Scientist: How does a binder cover a greasy patch with charged residues around its edge? That is the problem on this DUF721 domain-containing protein from Acidobacteriota, whose mostly helical site mixes leucine, methionine and tryptophan with arginines and acids.

The target is: MRPPGGFSPLEAAADGVLRRMSSGESALLWIQARWPRIVGEPLSRKIAPAALSGRRLTLSLLDPSWRKPVEAALPELEKKLAVELPRVRPWVVLRKGDA

The starting 90-residue minibinder is: MSEEEKKERRKAEKLLKKIIKKGRKLLKQFKKAKKDGDKKKMKKIKRKLVNFLAEVDDLKEYFENNGVDEELLEEAADLLEDIVDAIENN

Colleague: The binder's second and third helices face that site. All structures and binding changes here are computed predictions, not laboratory measurements. Each trial mutates the binder and is compared with the parent, the best design so far.

Scientist: Ala77, in the third helix, rests against target Pro9. After Ala77Gly, does the binder attach better?

Colleague: No, it is predicted to attach about as before, so the parent stays. Glycine only grazes target Pro9, Leu10 and Ala13, which suggests the alanine methyl contributes little.

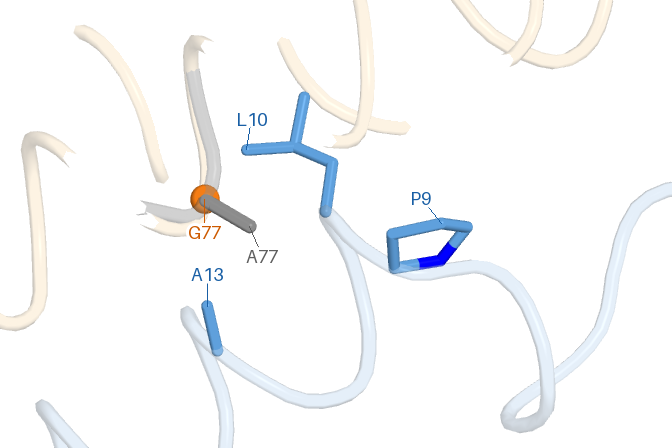
Ala77Gly beside target Pro9, Leu10 and Ala13, with the old side chain gray, the new residue orange and target residues blue. Throughout, dashed lines are the polar contacts of just the one model drawn; the description keeps to bonds found in a majority of the models.

Scientist: Ala54, in the second helix, just brushes target Trp30, Ala33 and Arg34. Ala54Tyr would impair recognition. True?

Colleague: True, predicted recognition is severely impaired. No reliable bound arrangement emerges, so there are no new contacts to interpret. The ring is probably too large for the space.

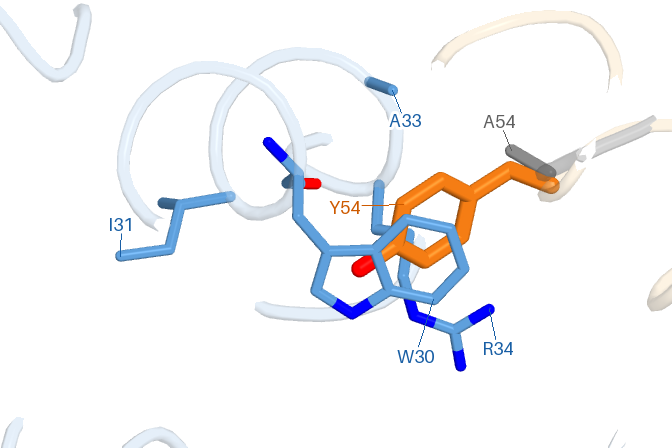
Ala54Tyr laid onto the parent's pose, with target Trp30, Ile31, Ala33 and Arg34.

Scientist: Val56, in the second helix, touches target Leu10, and Ala77 meets target Pro9. Would Val56Ser with Ala77Gln mature affinity?

Colleague: No, the pair sharply erodes predicted affinity. Ser56 holds no lasting contact, while Gln77 meets target Ala13 and hydrogen-bonds to the target's Ala14 backbone. Binder Lys60 and Glu74 lose target Leu10 and Pro9, respectively. Lost nonpolar cover or crowding by glutamine could be responsible.

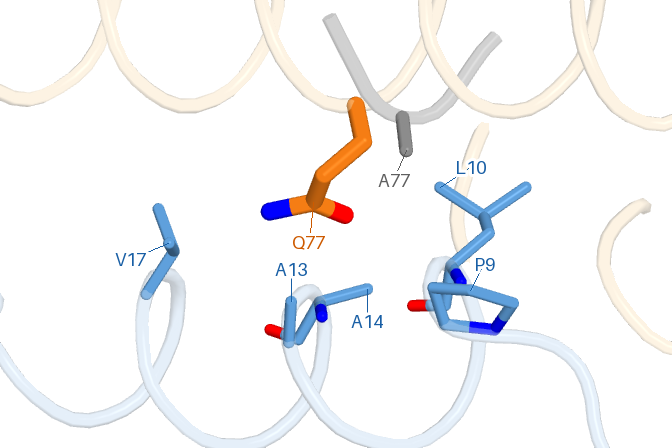
Ala77Gln with target Pro9, Leu10, Ala13, Ala14 and Val17.

Scientist: Glu64, in the second helix, forms a salt bridge with target Arg2, touches target Ser8 and lies near the like-charged target Glu11. Does Glu64Thr improve attachment?

Colleague: No, modelled attachment is about the same. Threonine hydrogen-bonds to target Ser8 and Glu11. Those bonds and the relief of repulsion may simply offset the lost salt bridge.

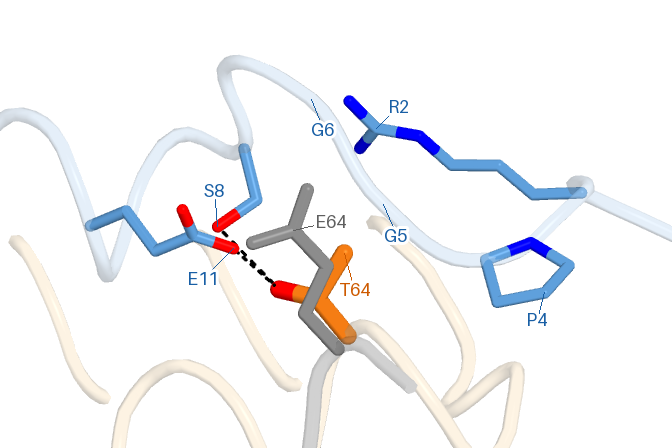
Glu64Thr with target residues including Arg2, Ser8 and Glu11.

Scientist: Replacing that same glutamate with a nonpolar residue, Glu64Val, would impair recognition. True?

Colleague: Not true; predicted recognition stays steady. Valine lies against target Glu11 with no salt bridge, so polar bonding here seems dispensable.

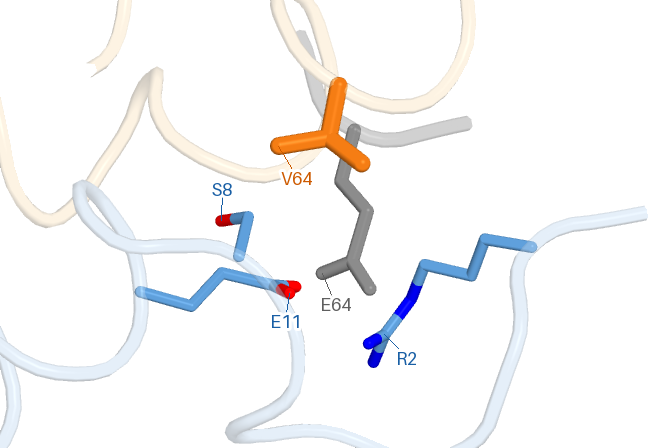
Glu64Val with target Arg2, Ser8 and Glu11.

Scientist: Asp57, in the second helix, pairs with target Arg34, as Glu64 does with target Arg2. Is Asp57Asn with Glu64Lys affinity-maturing?

Colleague: No, computed affinity stays flat. Asn57 only skims target Ala14, Trp30 and Arg34, while Lys64 forms a salt bridge with target Glu11. Either the effects cancel or neither acid matters much.

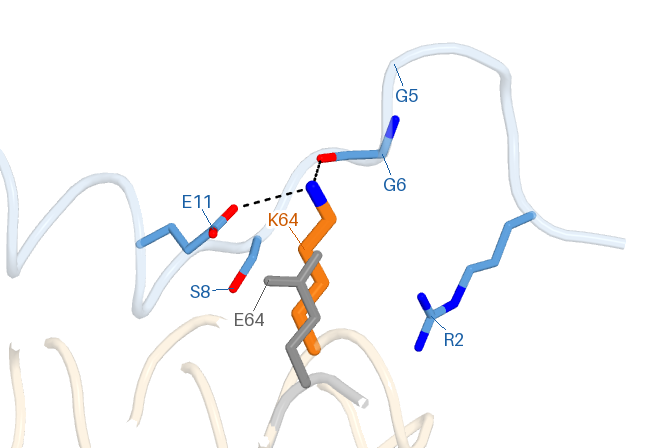
Glu64Lys with target residues including Arg2, Ser8 and Glu11.

Scientist: Val50, in the second helix, nestles against target Met21, Leu29 and Trp30. Does the binder attach better after Val50Ile?

Colleague: No, it is predicted to attach less well. Isoleucine keeps those partners, but binder Val84 loses target Met21, and binder Glu88 loses its hydrogen bonds to the backbone of target Glu25 and Ser26. The extra carbon may nudge the neighboring helix away.

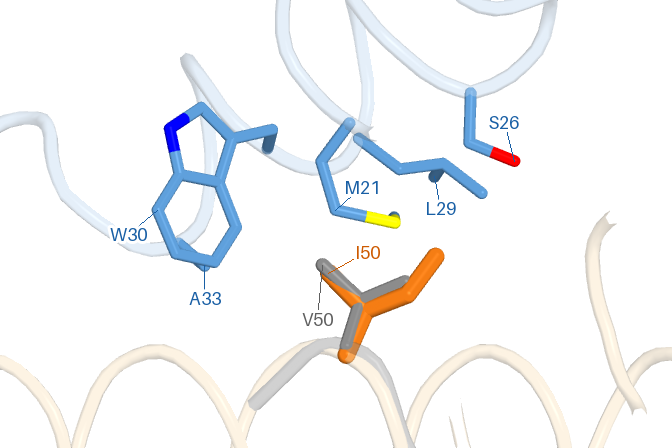
Val50Ile with target Met21, Ser26, Leu29, Trp30 and Ala33.

Scientist: Lys60, in the second helix, lies along target Leu10, Glu11 and Ala14, and Leu73 reaches that leucine from the third. Lys60Asn with Leu73Val would impair recognition. True?

Colleague: True, and the predicted loss is large. Asn60 keeps target Leu10 and Glu11 but not Ala14, and Val73 touches target Pro9 and Leu10. Farther off, binder Leu53, Val84 and Glu88 all leave target Met21. The shorter side chains may reseat the binder, though neither can be blamed alone.

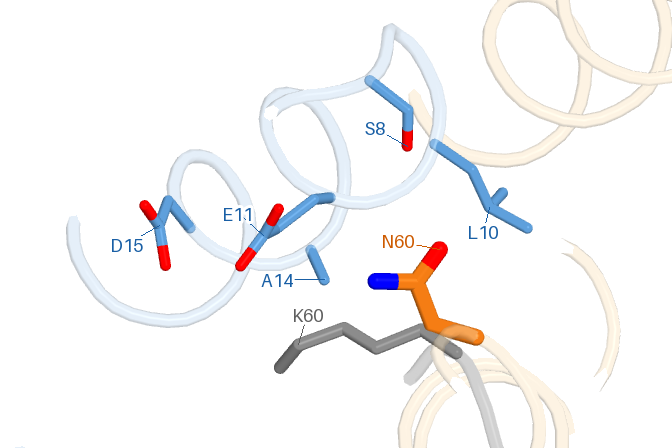
Lys60Asn with target Ser8, Leu10, Glu11, Ala14 and Asp15.

Scientist: Glu70, in the third helix, hardly reaches target Pro9. Would Glu70Tyr mature affinity?

Colleague: No, predicted affinity stays flat, and the starting design remains the parent. Tyrosine does settle against target Pro9, but perhaps too near the edge to matter.

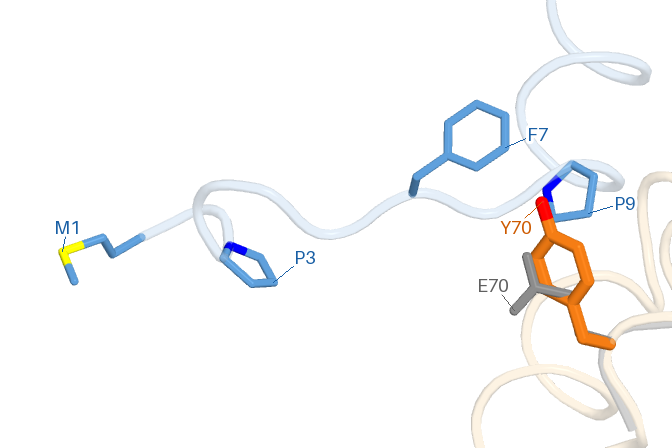
Glu70Tyr with target Met1, Pro3, Phe7 and Pro9.

Scientist: Back to Ala54, with its faint contact to target Trp30, Ala33 and Arg34. Does the binder attach better after Ala54Ser?

Colleague: Yes, it is predicted to attach better, and this becomes the parent. Serine rests on target Trp30 and hydrogen-bonds to target Arg34 through both side chain and backbone. A small polar group apparently fits where tyrosine does not. Other contacts shift too: binder Lys46 gains a salt bridge with target Glu25, while binder Val50 and Leu53 leave target Met21.

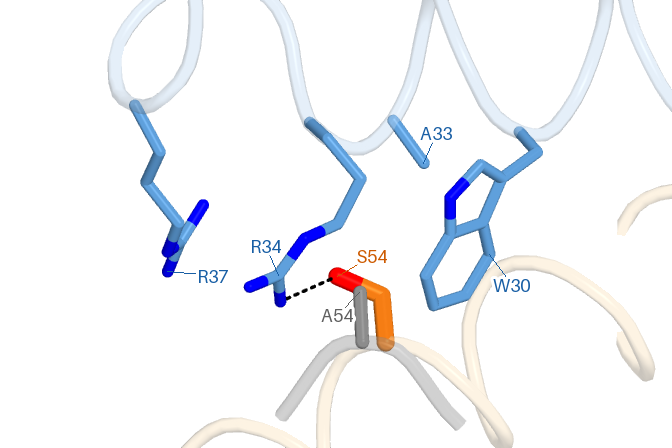
Ala54Ser with target Trp30, Ala33, Arg34 and Arg37.

Scientist: Arg47, in the second helix, leans on target Leu29. Arg47Lys would impair recognition. True?

Colleague: Not true; modelled recognition holds steady, and arginine stays. Lysine touches the same leucine, presumably because either residue offers a long hydrocarbon stem.

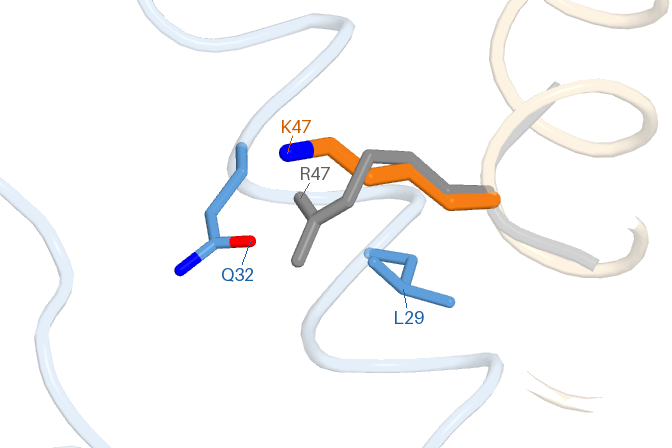
Arg47Lys with target Leu29 and Gln32.

Scientist: In this parent, Leu80 of the third helix sits against target Leu10 and Ala14. Is Leu80Phe affinity-maturing?

Colleague: No, it greatly erodes predicted affinity. Phenylalanine keeps both partners and adds target Leu18, but binder Ser54 loses its backbone hydrogen bond to target Arg34. The rigid ring may wedge the surfaces apart.

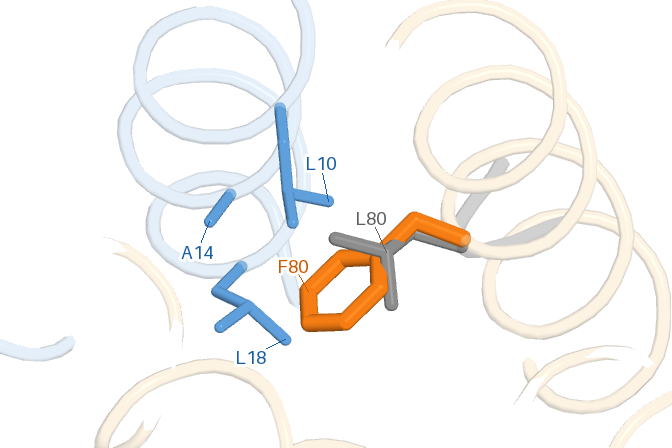
Leu80Phe with target Leu10, Ala14 and Leu18.

Scientist: Val50 now touches target Leu29 and Trp30, and Lys60 still spans target Leu10, Glu11 and Ala14. Does Val50Ala with Lys60Ala improve attachment?

Colleague: No, computed attachment is weaker. Ala50 keeps only target Leu29, Ala60 loses target Ala14, and binder Lys46 loses its salt bridge. The alanines probably leave gaps, but their separate effects are unknown.

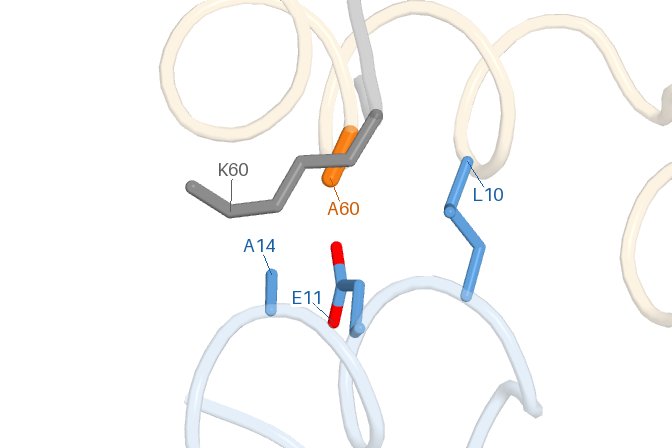
Lys60Ala with target Leu10, Glu11 and Ala14.

Scientist: Leu53, in the second helix, now contacts target Leu18. Leu53Tyr would impair recognition. True?

Colleague: True, predicted recognition suffers badly. Tyrosine reaches target Ala14, Val17 and Trp30 and hydrogen-bonds to the target's Ala13 backbone. Those contacts do not explain the loss, though crowding is plausible.

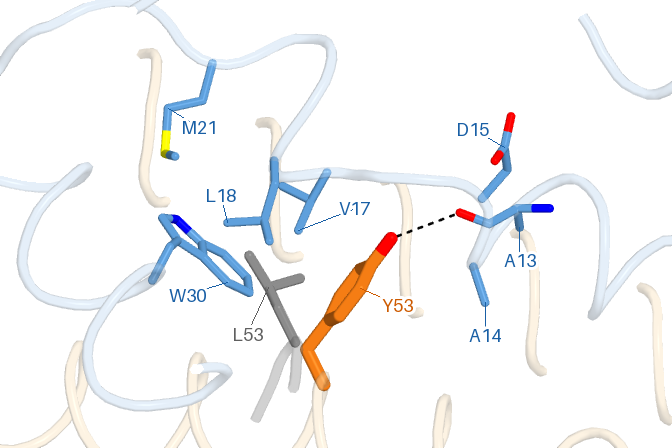
Leu53Tyr with target residues including Ala13, Ala14, Val17, Leu18 and Trp30.

Scientist: Asp58, in the second helix, forms salt bridges with target Arg34 and Arg37. Would Asp58Gln mature affinity?

Colleague: No, it erodes predicted affinity. Glutamine finds no stable partner, and binder Ser54 loses its backbone bond to target Arg34. A neutral amide seems a poor substitute for a negative charge beside these arginines.

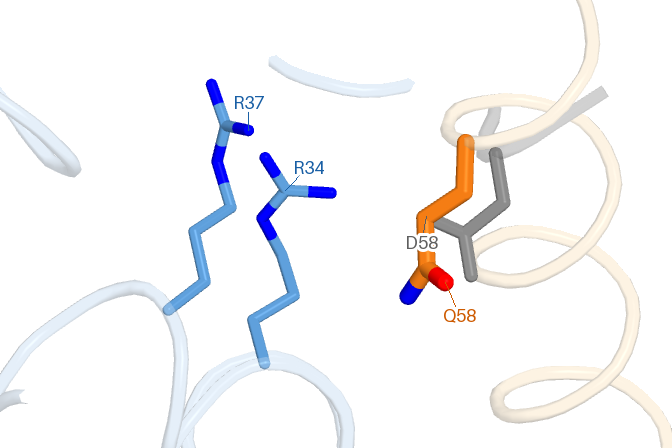
Asp58Gln with target Arg34 and Arg37.

Scientist: Asp57 now touches target Leu18, pairs with target Arg34 and lies near the target's like-charged Glu84. The binder's Val84, in the third helix, meets target Val17. After Asp57Tyr with Val84Ala, does the binder attach better?

Colleague: Yes, it is predicted to attach better, and both mutations are kept. Tyr57 spreads over target Ala14, Leu18, Trp30 and Arg34, and Ala84 touches target Arg20. Binder Leu53 returns to target Val17 and Met21, and binder Arg47 hydrogen-bonds to target Gln32, although the Lys46 salt bridge goes. The ring may bury nonpolar surface and remove repulsion while alanine makes room, but neither mutation can take the credit alone.

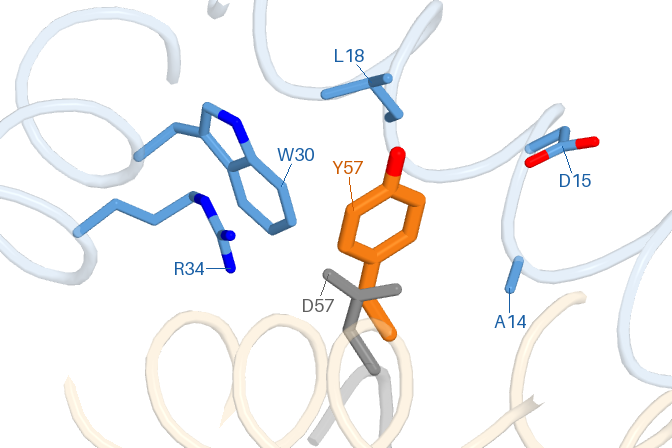
Asp57Tyr with target Ala14, Asp15, Leu18, Trp30 and Arg34.

Scientist: Which design is best overall?

Colleague: The one carrying Ala54Ser, Asp57Tyr and Val84Ala. It is predicted to bind far better than the start, with a confidently modelled interface.

Its sequence is: MSEEEKKERRKAEKLLKKIIKKGRKLLKQFKKAKKDGDKKKMKKIKRKLVNFLSEVYDLKEYFENNGVDEELLEEAADLLEDIADAIENN

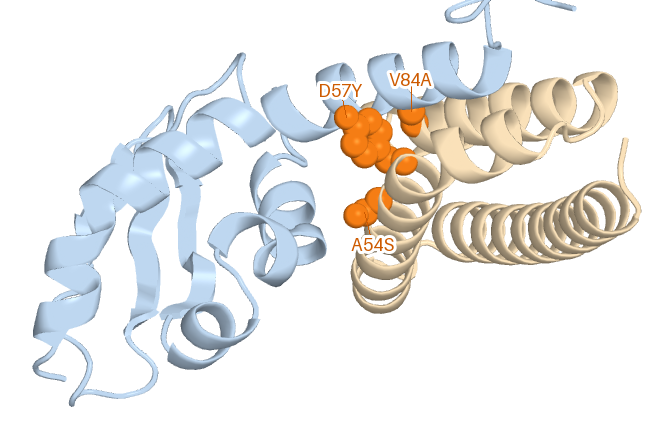
The final complex, with the target pale blue, the binder pale orange and side chains that differ from the start as orange spheres.

Scientist: So what does this target want from a binder?

Colleague: The predictions favor moderate aliphatic side chains over the greasy patch: Val50 against target Leu29 and Trp30, Leu53 against target Val17 and Met21, and Leu80 against target Leu10 and Ala14. Around target Trp30, Arg34 and Arg37, they favor a small hydrogen-bonding serine at binder position 54, an acid at 58, and tyrosine at 57 together with alanine at 84. Binder Val56, Lys60 and Leu73 look worth keeping, though that evidence comes from paired mutations.

Binder positions 47, 64 and 70 tolerate the substitutions tried, and 77 tolerates glycine. The predictions argue against aromatic rings at 53, 54 or 80, extra bulk at 50, and removing the charge at 58, even when a replacement touches more of the target.